# Editing a nanobody against a DUF1330 protein

The nanobody covered a patch of a DUF1330 domain-containing protein from Roseobacteraceae where a strand runs through a short loop into a helix, beside a second loop and strand. This surface mixes acidic side chains with isoleucines, a proline and a histidine. Every structure and binding outcome described here was computed rather than measured.

Target sequence: MTAFVIFQEDIHDPIAFETYKNMSPASIKKYGGQFVVRGGQIDVLEGDFAHERVVVIAFPDRSAAHGWYNSVDYAEAKDLRKSISSGAAIVVATLS

Starting binder sequence: EVQLVESGGGLVQAGGSLRLSCVASGITLGRYRSAWYRQPPGNERDWVATIGRSYRSYADSVKGRFTVSRDNAKNTLYLQMNSLEPEDTATYYCWDYYFEIWGQGTLVTVSS

Modelled complex:
């Protein structure tokens, strides 16, 4: 079952974050992931949504998503992202 | 033409304050992230502060002393710098995320 990794992020150092953006696609592709949303414009329909950037990545299943997130292939990019941005990352299953 | 112009730099004694301005033309700052960077003499540019739509963030070295803000009516980004230290001496640049452009910089010199 397809799974989505969803990032909700605030970027601290924007130039360093561009380096992260250039690093991350290779490991995502290796684990079968594909970007669905990569920082597109956010229109708030209701409530308060504080984060400025949303990323959605589709993986073949939850195992691939978790495997990618915890992999040595992603580790360097993950460390950079966490040092220069803040927010949340979740894995969400598709409709059953 | 898209342009960013920094001003407000100068010579100040340690413990003093300065307010830097960055006026934008050809772009609207309030829609996207804007940031301040600084380049100390003989060193690379370091990140200082970022302002987004709903958040502000600061480098550890300036947290509690510097405040970034934006006046959308004037299309101007500000950096309020308090409790200045000699280590804050640098050329300060504003940066626009969308166009990926820099201003010309404004020099801040903090004397001991």

Residues are numbered sequentially along each chain, without an antibody numbering scheme. In the starting model, the binder's framework residues Tyr37, Trp47 and Trp102, with Ala35 of CDR1 and Trp95 of CDR3, covered target His12 through Ile15. Binder Arg33 and Tyr55 lay against target Ile11 and Glu52. Each round was compared with the best design so far, called the reference.

Round 1. Arg53Pro + Ser54Asn was computed against the starting design and came out negative for binding. In CDR2, Arg53 had grazed target Ile42, His51 and Glu52, while Ser54 had hydrogen-bonded to the backbone of target Ala50. The variant could not be placed reliably. Proline may have distorted the loop, but the two edits were not separated, and both were dropped.

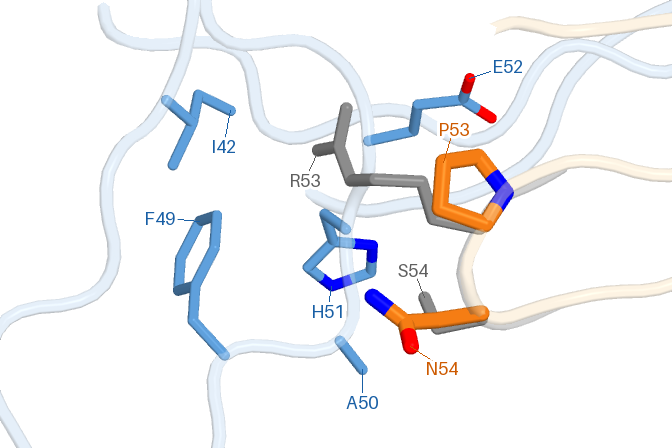
Arg53Pro + Ser54Asn overlaid on the reference pose near target Ile42, Ala50, His51 and Glu52, with old side chains gray, new ones orange and target residues blue. Dashes in these pictures mark polar contacts in a single prediction; the description keeps to bonds found in a majority of the models.

Round 2. Carrying Ser57Ala + Tyr98Ser, the binder improved in predicted binding. CDR2 position 57 rested against target His12 with or without its hydroxyl, and CDR3 position 98 had no lasting contact in either form. Elsewhere, binder Arg33 gained packing against target Pro14, and binder Tyr97 lost its hydrogen bond to target Glu18. The contacts did not clearly explain the gain. The variant became the reference.

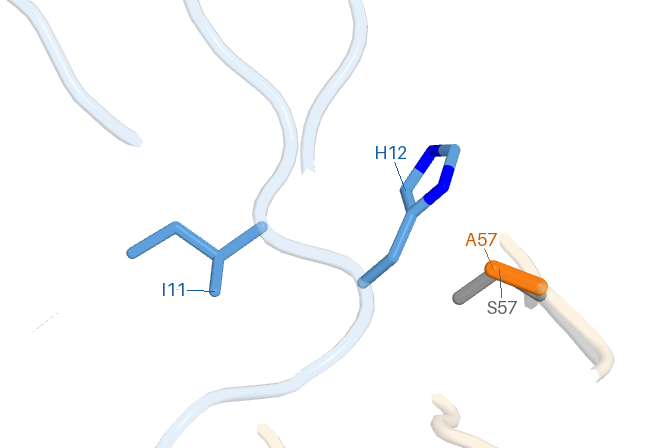
Ser57Ala beside target Ile11 and His12.

Round 3. The Arg53Lys + Arg56Ile variant and the reference were predicted to bind about equally. Lys53 kept the positive charge and a glancing contact with target Glu52, though it no longer reached target Ile42. Its CDR2 neighbour at position 56 engaged the target in neither form. These side chains seemed to contribute little, and the edits were not kept.

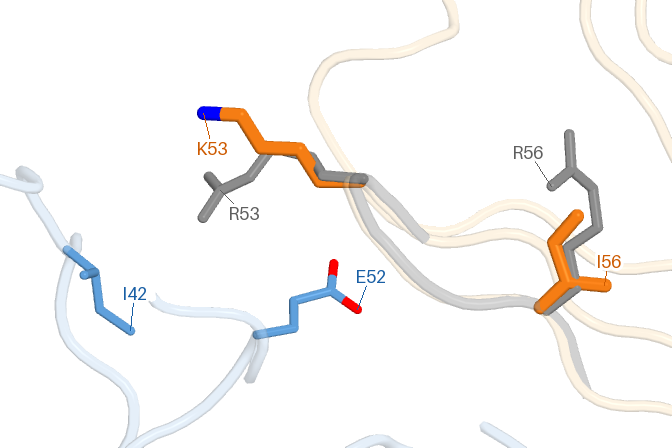
Arg53Lys + Arg56Ile with target Ile42 and Glu52.

Round 4. The modelled consequence of Ser54Arg + Tyr97Asp was strengthened binding. Position 54 exchanged its hydrogen bond to the target Ala50 backbone for light contacts with target Phe49, Ala50 and Glu52. CDR3 position 97 had no stable contact before or after, and binder Arg33 lost both its packing against target Pro14 and its salt bridge to target Glu52. An arginine may suit this acidic neighbourhood, but the contacts alone did not account for the improvement. Both edits were carried forward.

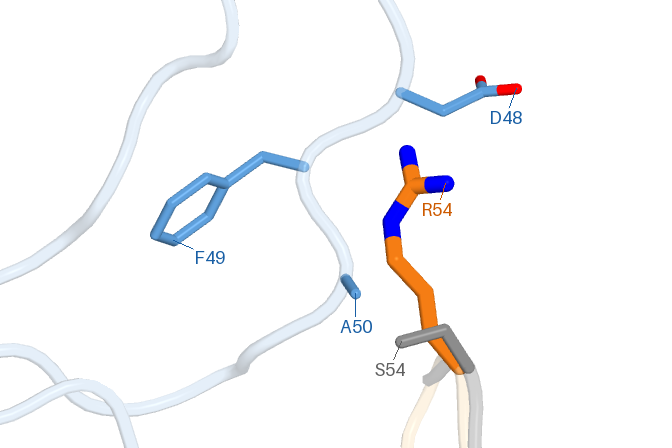
Ser54Arg beside target Asp48, Phe49 and Ala50.

Round 5. Computed against the new reference, Arg33Pro + Gly52Asn + Arg54Asn was negative for binding. In CDR1, Pro33 gave up the arginine's packing against target Ile11, and in CDR2, Asn54 fell out of contact. Binder Asn52 packed against and hydrogen-bonded to target Glu52, which the glycine had only brushed, but the binder's Arg53 backbone lost its own bond to that glutamate. Binder Asp97 also came near the like-charged target Glu18. The losses apparently outweighed the new bond.

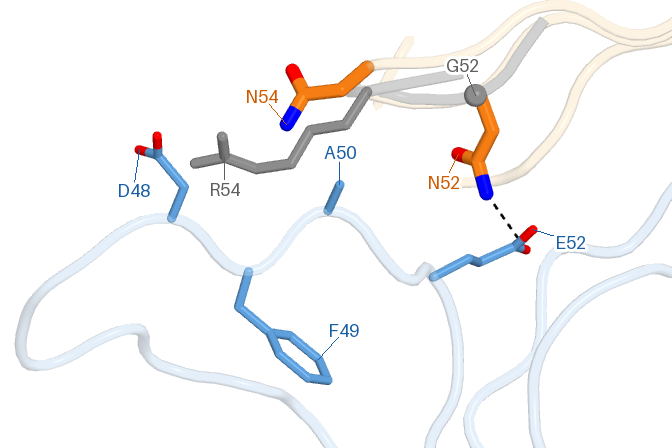
Arg54Asn + Gly52Asn near target Asp48, Phe49, Ala50 and Glu52.

Round 6. With Arg53Met + Tyr55Asp, the binder was severely impaired in predicted binding. Tyr55 of CDR2 had lain across target Asp10, Ile11 and Glu52 and hydrogen-bonded to the Ile11 backbone. Aspartate lost all this and put a negative charge near two target carboxylates. That seemed the likelier cause, since Met53 kept the backbone bond to target Glu52. A restored salt bridge from binder Arg33 to the same glutamate did not compensate.

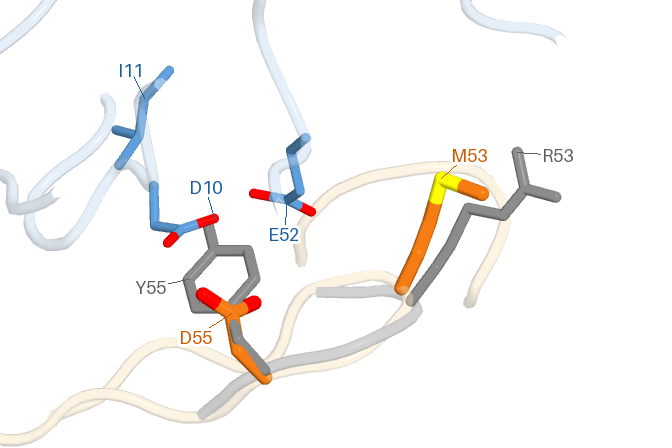
Tyr55Asp + Arg53Met with target Asp10, Ile11 and Glu52.

Round 7. Set against the reference, the Arg54Tyr + Tyr55Trp variant was expected to bind more weakly. Tyr54 settled against target Ala50, which arginine had only skimmed. Trp55 kept the tyrosine's packing partners, added target His12 and hydrogen-bonded to target Asp10 and Glu52, while losing the bond to the Ile11 backbone. These richer contacts did not explain the decline.

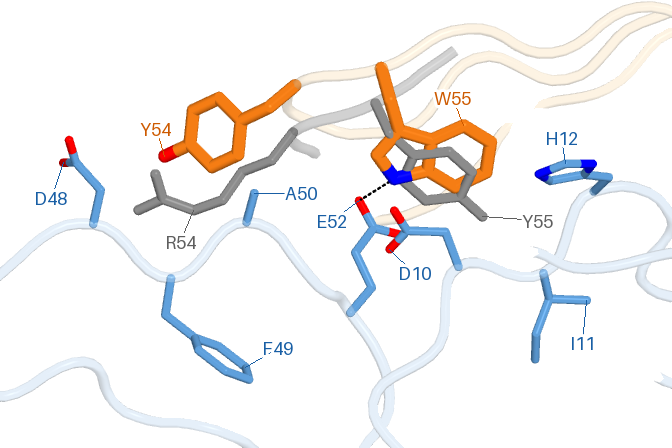
Tyr55Trp + Arg54Tyr near target Asp10, Ile11, His12, Ala50 and Glu52.

Round 8. The predicted consequence of Gly52Ile + Tyr55Phe was greatly weakened binding. Phe55 lay against target Asp10 and His12, without the tyrosine's hold on Ile11 and Glu52. Binder Ile52 made no more contact than glycine had. The binder's Arg53 backbone lost its bond to target Glu52, although Arg33 regained its salt bridge there. A branched side chain in place of glycine may have shifted CDR2, so the loss could not be assigned to the missing hydroxyl.

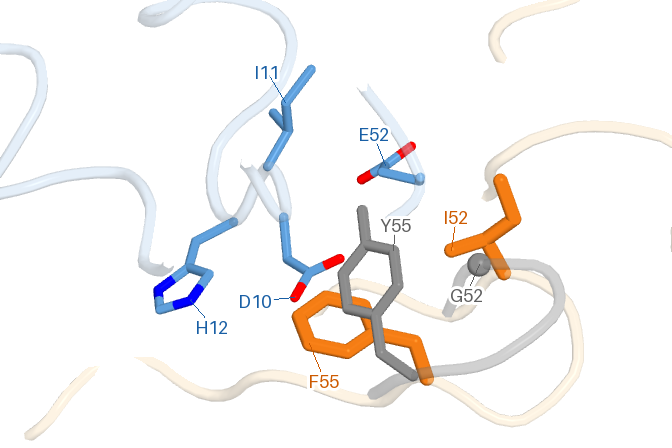
Tyr55Phe + Gly52Ile beside target Asp10, Ile11, His12 and Glu52.

Round 9. For Thr50His + Ala57His, the computed outcome was strongly negative for binding. Both CDR2 positions had met target His12, Thr50 by a hydrogen bond to its backbone and Ala57 by packing. No dependable arrangement of the complex emerged, plausibly because two imidazole rings could not fit where small side chains had sat.

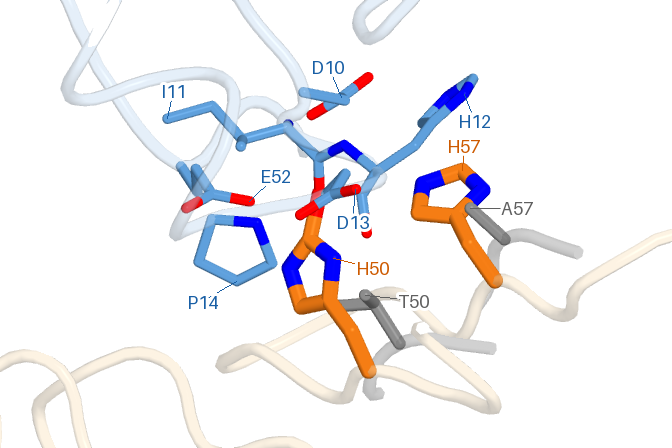
Thr50His + Ala57His with target Asp10 through Pro14 and Glu52.

Round 10. Carrying Ala35Asp + Thr50Asn + Ala57Asn, the binder was badly impaired in modelled binding. Ala35 had offered a methyl group to target Pro14, next to the contacts of binder Thr50 and Ala57 with target His12. The variant's placement was too uncertain to read new contacts. A charge against the nonpolar proline ring would probably be costly, although either asparagine could also have contributed.

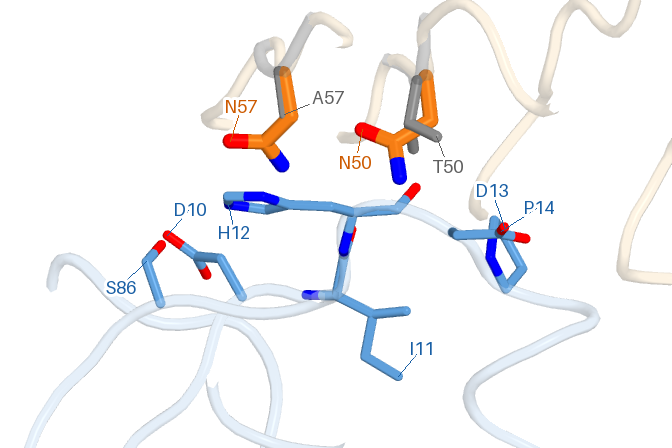
Thr50Asn + Ala57Asn overlaid on the reference pose near target Asp10 through Pro14 and Ser86.

Round 11. The Thr50His + Gly52Ala + Tyr55Asp variant was predicted to bind far more weakly than the reference. It lacked the threonine that bonded to the target His12 backbone, the flexible glycine near target Glu52 and the ring over target Asp10 and Ile11. The model found no convincing way to seat it. His50 and Asp55 had each appeared in earlier large losses, but neither was tested alone.

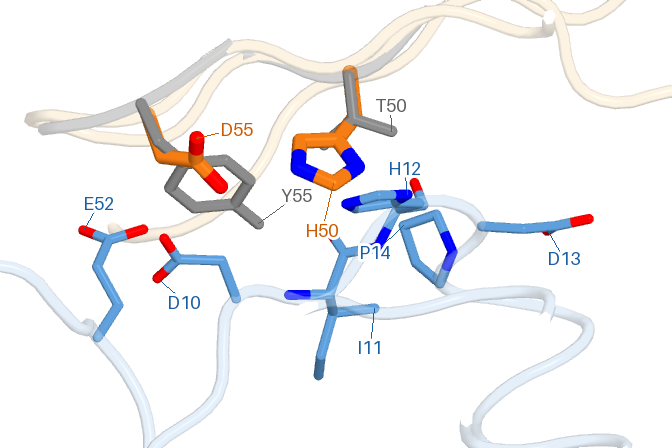
Tyr55Asp + Thr50His overlaid on the reference pose near target Asp10 through Pro14 and Glu52.

Round 12. Ser34Gln + Tyr55Phe + Glu100Lys resulted in strengthened predicted binding. In CDR3, Glu100 had made no steady contact, whereas Lys100 formed a salt bridge with target Glu18. Phe55 lost the bond to the target Ile11 backbone but still covered Asp10, Ile11 and Glu52, and CDR1 position 34 stayed out of contact. Binder Arg33 recovered its salt bridge to target Glu52, while binder Thr50 and Arg54 gained packing against target His12 and Ala50, respectively. The charge reversal was a plausible cause, though not isolated. All three edits entered the reference.

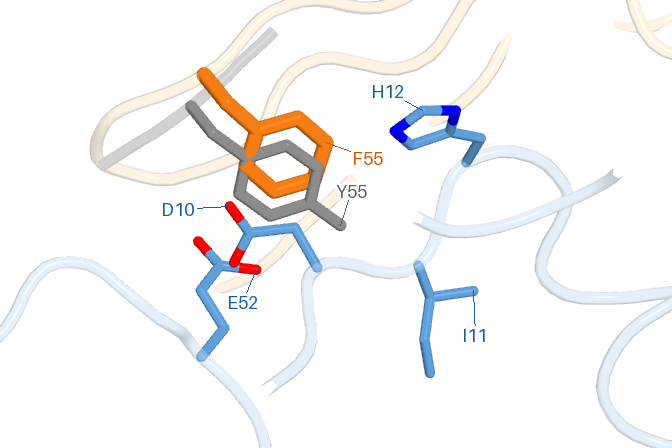
Tyr55Phe with target Asp10, Ile11, His12 and Glu52.

Round 13. Thr50Val + Asp97Ser, computed against this reference, was strongly negative for binding. Valine resembles threonine in shape and packed against target His12 and Pro14, but it had no hydroxyl to bond to the His12 backbone. Asp97 had by now come to rest against target Pro14, a contact that serine lost. Binder Arg54 and Phe55 also slipped from target Ala50 and Ile11, respectively. The result suggested that position 50 needs its hydrogen bond, with the edit at 97 a possible contributor.

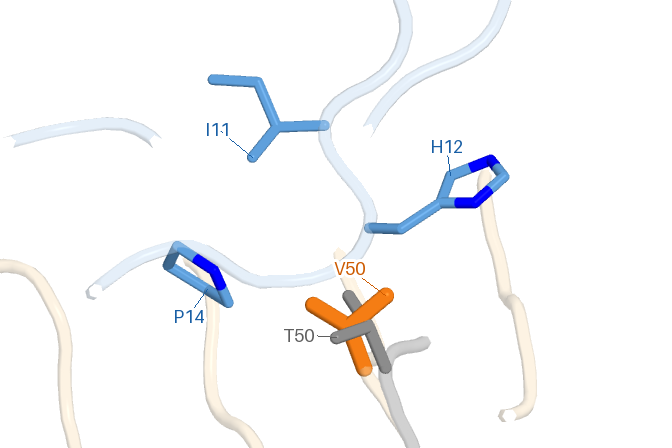
Thr50Val beside target Ile11, His12 and Pro14.

Round 14. Bearing Arg33Phe + Ala35Ile, the binder was greatly impaired in predicted binding. In CDR1, Arg33 had packed against target Ile11 and paired with target Glu52, while Ala35 had sat against target Pro14. No trustworthy complex was obtained. Loss of the charge pair, crowding at the proline or both could have been responsible.

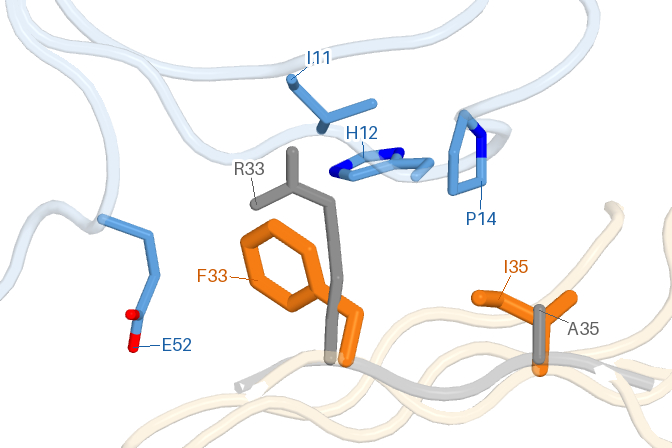
Arg33Phe + Ala35Ile near target Ile11, His12, Pro14 and Glu52.

Round 15. Relative to the reference, the Arg33His + Gly52Glu variant was expected to bind much more weakly. His33 touched target Pro14 and Glu52 instead of Ile11, and a hydrogen bond replaced the salt bridge. The binder's new glutamate pressed against target Glu52, presumably with repulsion. The binder's Arg53 backbone bond to that residue disappeared, as did packing by binder Thr50 and Arg54.

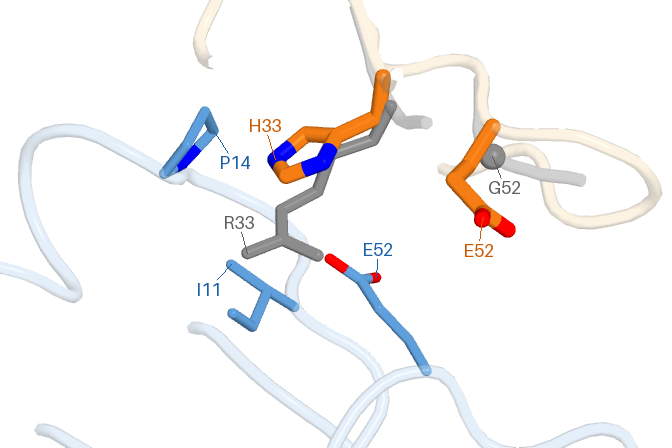
Arg33His + Gly52Glu with target Ile11, Pro14 and Glu52.

Round 16. The computed consequence of Phe55Arg + Ala57Gly was weakened binding. Arg55 formed a salt bridge with target Asp10 but abandoned the ring's packing against target Ile11 and Glu52. Gly57 had no methyl group to lay against target His12. Binder Trp95 also left target Pro14, and binder Asp97 approached the like-charged target Glu18. A new charge pair apparently could not replace the lost packing.

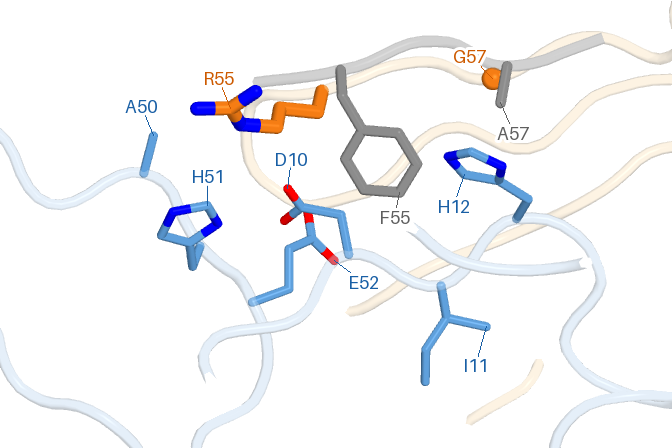
Phe55Arg + Ala57Gly beside target Asp10, Ile11, His12 and Glu52.

Round 17. For Arg33His + Asp97Gly, the modelled outcome was strongly negative for binding. His33 packed against target Ile11 and Pro14 but lacked the arginine's salt bridge to target Glu52, and Gly97 lost the contact with Pro14. Binder Arg53 took over the salt bridge and binder Tyr37 reached the proline, yet neither rescued the design. This again suggested a preference for Arg33, although glycine may also have loosened CDR3.

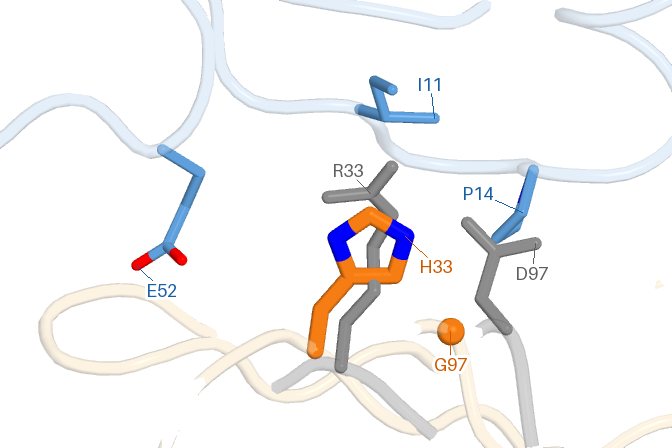
Arg33His + Asp97Gly near target Ile11, Pro14 and Glu52.

Round 18. Carrying Phe55His + Ala57Ser + Asp97Phe, the binder was severely impaired in predicted binding. The smaller, more polar His55 kept target Asp10 and Glu52 but lost Ile11, while Ser57 still met target His12. Phe97 extended beyond target Pro14 to Ile11, perhaps displacing binder Arg33, which lost its contact there. Binder Thr50 also stopped packing against target His12. The reference was retained.

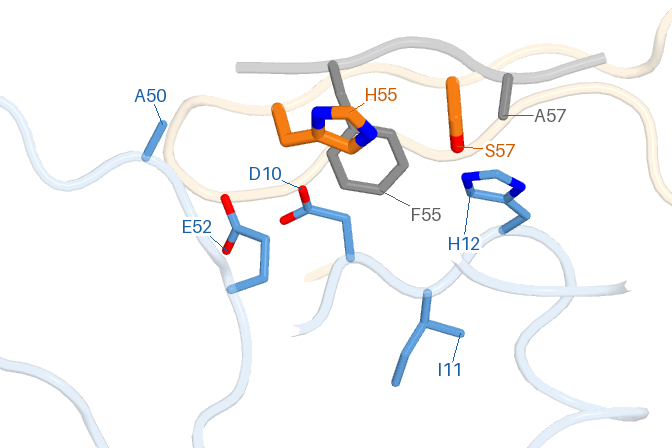
Phe55His + Ala57Ser with target Asp10, Ile11, His12, Ala50 and Glu52.

The best design overall came from round 12 and carried Ser34Gln + Ser54Arg + Tyr55Phe + Ser57Ala + Tyr97Asp + Tyr98Ser + Glu100Lys. It was predicted to bind far better than the starting design, and its interface was modelled with confidence.

Final binder sequence: EVQLVESGGGLVQAGGSLRLSCVASGITLGRYRQAWYRQPPGNERDWVATIGRRFRAYADSVKGRFTVSRDNAKNTLYLQMNSLEPEDTATYYCWDDSFKIWGQGTLVTVSS

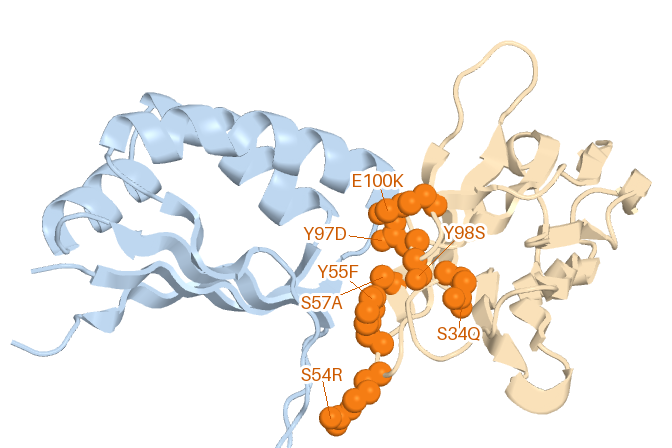
The whole final complex, with the target pale blue, the binder pale orange and the side chains that differ from the start as orange spheres.

The predictions favored a binder that packed closely along target Asp10 through Ile15 and offered positive charges to the flanking glutamates. Binder Tyr37, Trp47, Trp95 and Trp102 supplied much of the packing surface, though they were never varied. Binder position 55 did best with phenylalanine or tyrosine across target Asp10, Ile11 and Glu52. Around target His12 and Pro14, the favored binder residues were small: Ala35, Ala57 and Thr50, with its hydroxyl bonded to the target backbone. Binder Arg33 paired with target Glu52 and binder Lys100 with target Glu18. The best model also kept glycine at binder position 52, Arg54 against target Ala50 and Asp97 against target Pro14.

Because edits always came in combination, these preferences remain inferences. The predictions argued against acidic residues at binder positions 35, 52 and 55, added bulk at 35, 50, 52 and 57, proline at 33 or 53, and any of the tested replacements for Arg33 or Thr50. They also disfavored gaining a hydrogen bond or salt bridge at the expense of packing against target Ile11.